User: The target is a bacterial type 11 methyltransferase, possibly a single domain of it: MNYYAAVREAIEKHSPGESILDVGCGGTDTVMAGSFDRRYAVNQTPIPDWPCDAELIIGTWPEVELPESRFDVVTCCQVIEHLPDEAIPAFVAKLEAVAETLIVSVPFMWPKGMCKYHRQDPVDEEKFRGWFSRQPGSISVIQDGRLCRLVAVLGLA

The starting design is a 66-residue minibinder: QKMTREEIREEASELTYSLTDAELKQFFDYPAEYSPNAEDNPPVVARALAALDNPKAKALAERIRQ

Where does it sit?

Model: The binder's first helix lies against the target's N-terminal region and Asp144 to Arg146. Its second helix meets target Trp110, Gly113 to Lys116 and Leu147, and the following loop reaches target His82, Tyr117 and Arg149. All structures and binding changes here are computed, with no measurement to confirm them.

User: How does proline in place of Phe28 stack up against the starting baseline?

Model: Far behind in the prediction, with no reliable bound structure. Phe28, in the second helix, rests against target Trp110, Met114 and Leu147. Proline probably both vacates that hydrophobic patch and disrupts the helix.

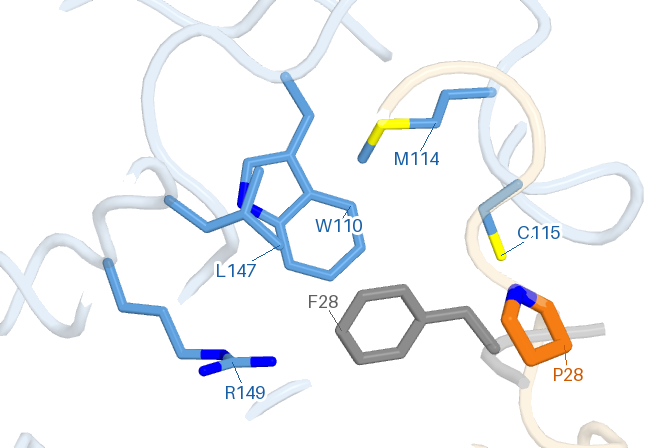
Proline in place of Phe28 near target Trp110, Met114 and Leu147, with the old side chain gray, the new orange and target residues blue. Only one of the repeated predictions is pictured each time, with dashes for its possible hydrogen bonds; the description keeps to bonds found in a majority of the models.

User: Does binding drop with glutamine in place of Asn37?

Model: No, predicted binding climbs, and this becomes the baseline. In the loop, Asn37 hydrogen-bonds to the backbone of target Gly24 and Cys77, whereas the longer glutamine lies against target Gln78. Binder Tyr34 gains contact with target Gly26 and Ile47, while binder Ala32 and Glu33 leave target Tyr117. The benefit may come from the loop resettling.

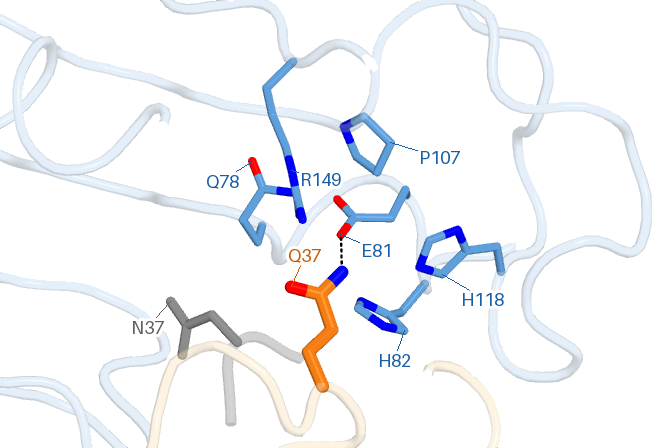
Glutamine in place of Asn37 near target Gln78 and His82, with the old binder overlaid on the new pose.

User: Aspartate in place of Tyr17, with tyrosine in place of Glu39: stronger, weaker or unchanged?

Model: A weaker predicted binder. Position 17, in the first helix, still touches target Gly145 and Arg146, but neighboring binder Thr16 loses Arg146. In the loop, Tyr39 meets target Asp144, giving up glutamate's salt bridge to target Arg149. Either substitution could be responsible.

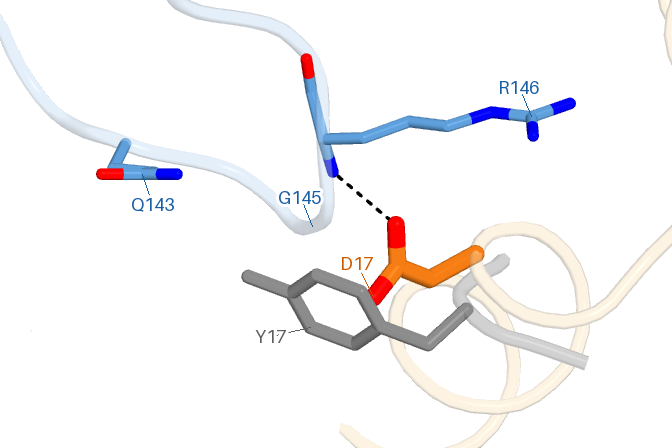
Aspartate in place of Tyr17 beside target Gly145 and Arg146.

User: How does glutamate in place of Phe28 compare?

Model: It is predicted to fall far behind, without a dependable pose. Glutamate suits helices, so the likely problem is replacing a ring with a charge against the target's hydrophobic patch.

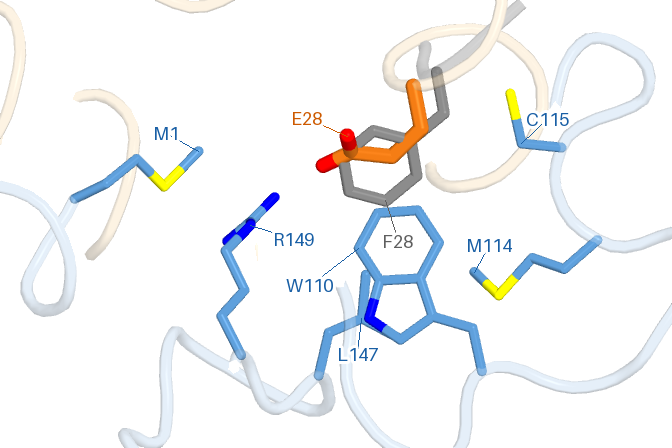
Glutamate in place of Phe28 near target Trp110, Met114 and Leu147.

User: Does asparagine in place of the binder's Asp29 reduce binding?

Model: No, computed binding holds about steady, and the baseline stays. This second-helix position keeps its hydrogen bond to the backbone of target Lys116 and adds one to target Met114, while binder Lys25 and Phe28 lose some contact. The negative charge seems dispensable.

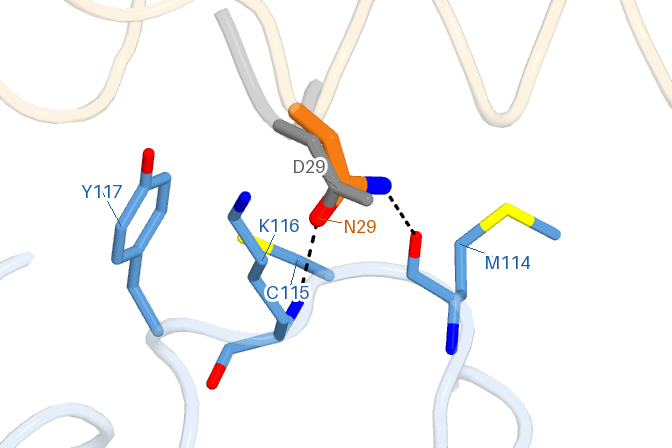
Asparagine in place of binder Asp29 beside target Met114 to Tyr117.

User: Is lysine in place of Gln37 stronger, weaker or the same?

Model: About the same in the prediction, so glutamine stays. Lysine still touches target Gln78 and adds a salt bridge to target Asp22 and backbone bonds to target Gly24 and Cys77. Binder Arg5, however, loses its bond to target Gly27. The cost of stripping water from a charge may also offset the gains.

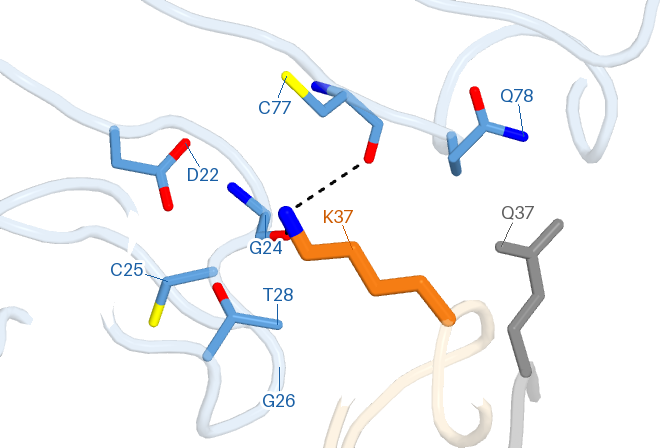
Lysine in place of Gln37 among target Asp22, Gly24, Cys77 and Gln78.

User: Where does aspartate in place of Leu24 stand against the baseline?

Model: Far behind, with no convincing complex predicted. Leu24 sits a helical turn from binder Phe28 and leans on target Met114. A short, charged side chain is probably a poor cover for that nonpolar surface.

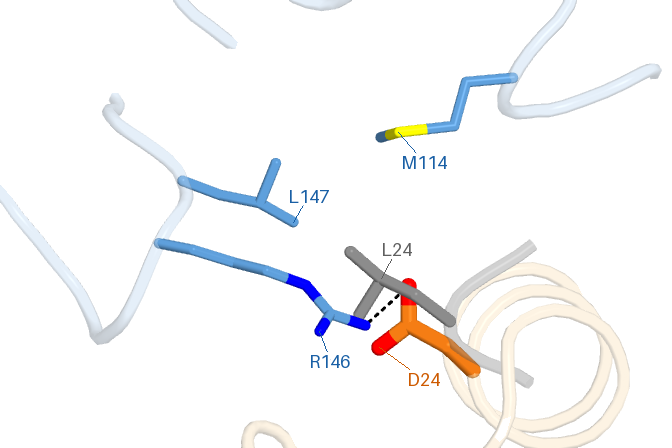
Aspartate in place of Leu24 near target Met114 and Leu147.

User: Does binding fall with tryptophan in place of Phe28?

Model: Yes, modelled binding drops. Tryptophan touches the same target Trp110, Met114 and Leu147, but binder Arg5 and Tyr34 lose target Gly27 and Gly26, respectively. The larger ring may nudge the binder out of position.

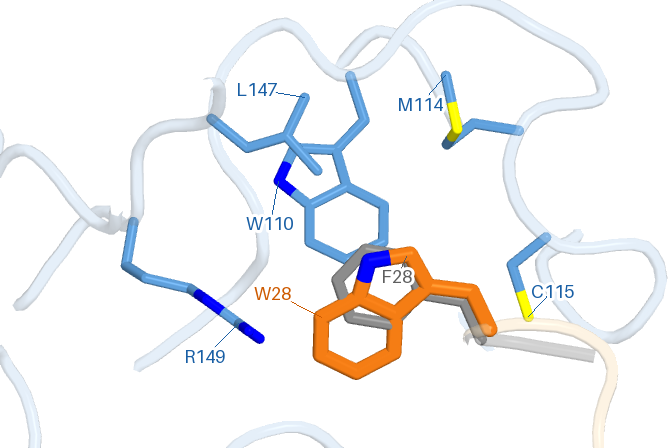
Tryptophan in place of Phe28 against target Trp110, Met114 and Leu147.

User: How would you class tyrosine in place of Asp21, with threonine in place of Pro36?

Model: No real predicted change, and neither is kept. In the second helix, position 21 trades a salt bridge with target Arg146 for contact with target Met114. In the loop, threonine keeps proline's contact with target His82, adds a hydrogen bond to it and touches target Tyr117. The effects may be small or may cancel.

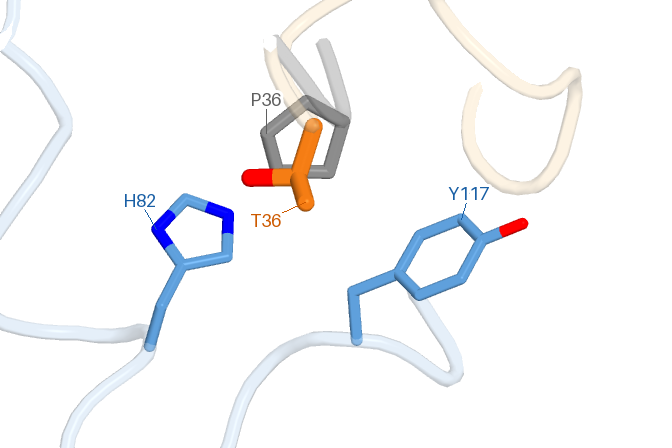
Threonine in place of Pro36 beside target His82 and Tyr117.

User: How does glutamine in place of Leu19 measure up?

Model: Far behind in the modelling, which finds no trustworthy pose. Leu19, between the first two helices, bonds to target Arg146 through its backbone, which glutamine could also do. The contacts don't explain the loss; perhaps leucine supports the binder's own fold.

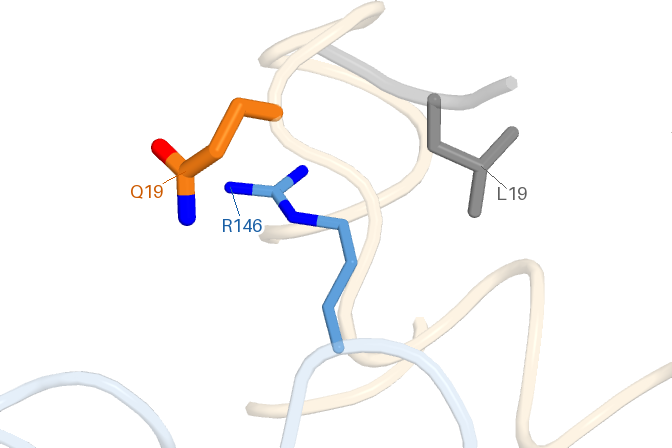
Glutamine in place of Leu19 near target Arg146, with the variant overlaid on the earlier pose.

User: Does methionine in place of Glu6 weaken binding?

Model: No, binding is predicted to rise, making this the baseline. Glu6, in the first helix, has no consistent partner in the preceding baseline. Methionine settles against target Tyr4 and Ala5, which plausibly suit its flexible, nonpolar chain. Binder Tyr34 also gains a backbone bond to target Thr45 and leaves target Gly26.

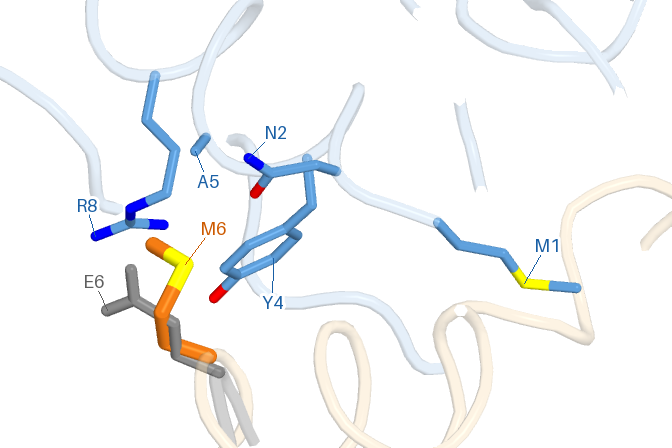
Methionine in place of Glu6 beside target Tyr4 and Ala5.

User: Glutamate in place of Arg5, with phenylalanine in place of Leu24: stronger, weaker or level?

Model: Much weaker by prediction, with no credible pose. Arg5, in the first helix, touches target Tyr4, bonds to the backbone of target Gly27 and forms a salt bridge with the target's Asp29. Glutamate could repel that aspartate, while phenylalanine could crowd target Met114 and Leu147. This variant cannot separate the effects.

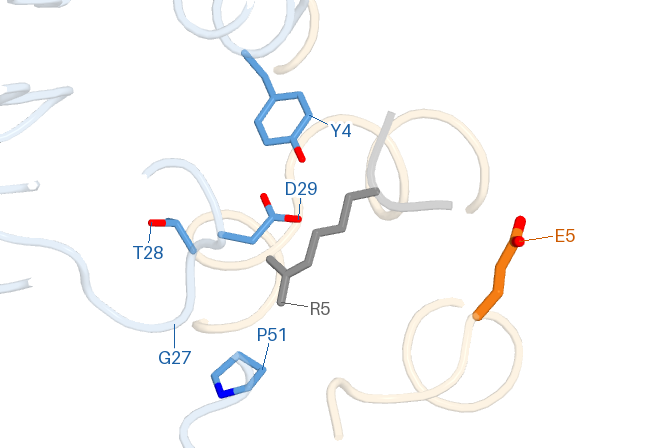
Glutamate in place of Arg5 near target Tyr4, Gly27 and Asp29, with the variant overlaid on the earlier pose.

User: How does isoleucine in place of Glu10, with glutamine in place of Tyr34, compare?

Model: Far behind, and the computed pose is unreliable. Glu10, in the first helix, hydrogen-bonds to target Asn2, which isoleucine's side chain cannot do. The loop's Tyr34 makes backbone bonds to target Asn43 and Thr45 and lies against target Ile47 and Pro48, where glutamine offers less nonpolar surface. Either loss may matter.

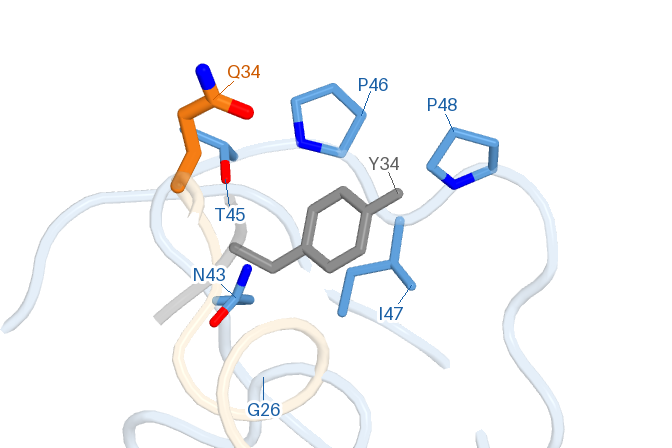
Glutamine in place of Tyr34 near target Ile47 and Pro48, with the variant overlaid on the earlier pose.

User: Does binding drop with alanine in place of Arg5 and glutamate in place of Ser13?

Model: Yes, predicted binding drops sharply. Alanine keeps none of arginine's contacts. Further along the first helix, Ser13 hydrogen-bonds to target Asp144, whereas glutamate puts a like charge beside it. Both look unfavorable, though neither is isolated.

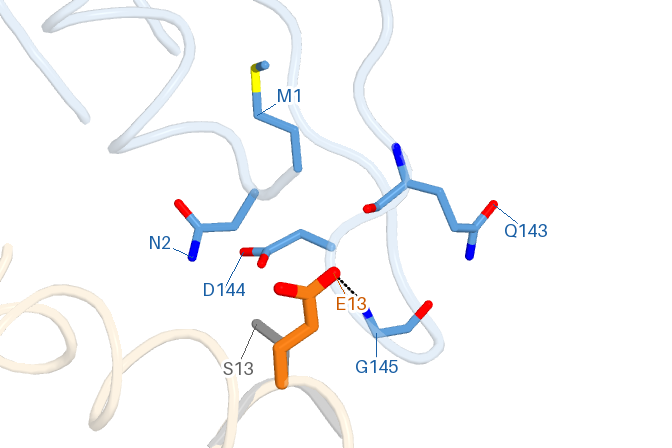
Glutamate in place of Ser13 beside target Asp144.

User: Would you call lysine in place of Arg9 stronger, weaker or unchanged?

Model: Essentially unchanged in the prediction, so arginine stays. Both long, positive side chains reach from the first helix to target Tyr3 and Tyr4. Lysine adds a hydrogen bond to Tyr3 and avoids the like charge of target Arg149, without evident benefit.

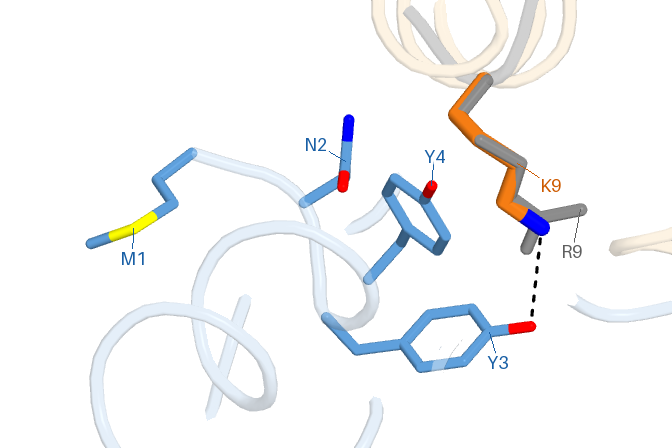
Lysine in place of Arg9 beside target Tyr3 and Tyr4.

User: How does methionine in place of Leu19, with phenylalanine in place of Leu24, stack up?

Model: Behind the baseline, as modelled. Met19 keeps the backbone bond to target Arg146. Phe24 retains target Met114 and Leu147 and adds Arg146, but binder Phe28 loses Met114. Crowding is plausible, though methionine may contribute. Since a pose survives here, Phe24 alone seems unlikely to explain the earlier collapse alongside Glu5.

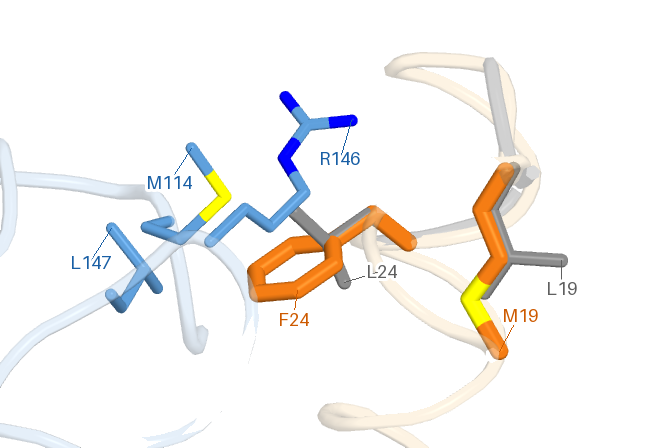
Methionine in place of Leu19 and phenylalanine in place of Leu24 near target Met114, Arg146 and Leu147.

User: Does binding fall with tyrosine in place of Met6 and alanine in place of Ser13?

Model: No, computed binding climbs, and both enter the baseline. Tyrosine keeps target Tyr4 and Ala5 and adds contact and a backbone bond with target Asn2, which binder Arg9 and Glu10 now also rest against. Alanine still touches target Asp144 without serine's hydrogen bond. The first helix may seat more closely, but neither substitution can take sole credit.

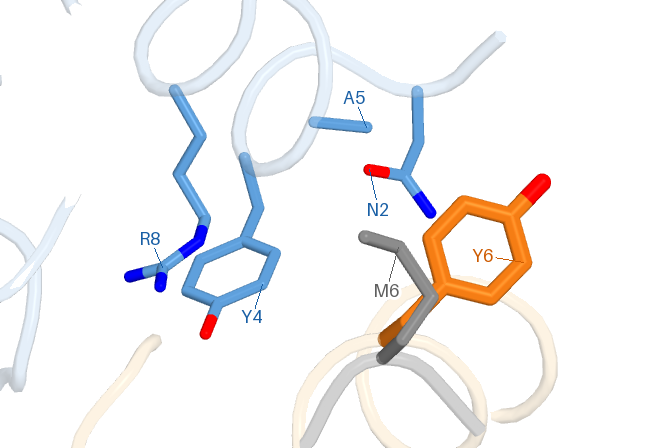
Tyrosine in place of Met6 beside target Asn2, Tyr4 and Ala5.

User: Which design is best overall?

Model: That one, carrying Tyr6, Ala13 and Gln37. It has a confidently modelled interface and is predicted to bind far better than the start: QKMTRYEIREEAAELTYSLTDAELKQFFDYPAEYSPQAEDNPPVVARALAALDNPKAKALAERIRQ

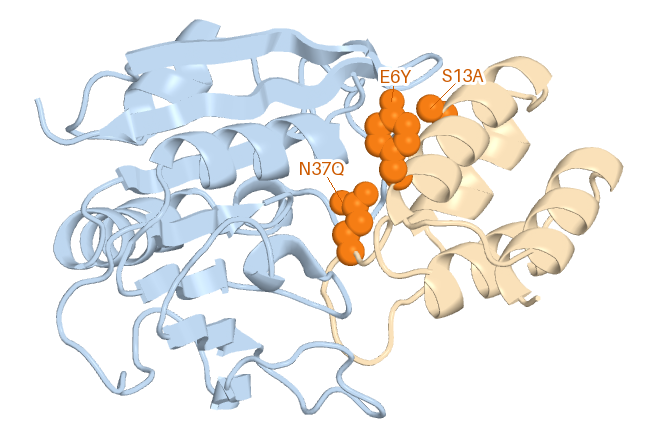
The final complex, with the target pale blue, the binder pale orange and side chains that differ from the start as orange spheres.

User: What does this target want from a binder?

Model: The predictions favor binder Phe28 and Leu24 on the hydrophobic patch around target Met114, with leucine retained at 19. Along the first helix, they favor a sizable uncharged residue at 6 against target Tyr4 and Ala5. With less certainty, because the substitutions come paired, they favor Arg5 facing the target's Asp29, a small neutral residue at 13, and keeping Glu10, Tyr17, Tyr34 and Glu39. Glutamine or lysine suits position 37, and positions 9 and 29 tolerate close chemical relatives.

They disfavor negative charge at binder positions 24 and 28, proline or tryptophan at 28, and glutamine at 19. Acidic residues facing the target's Asp29 or Asp144 also look risky.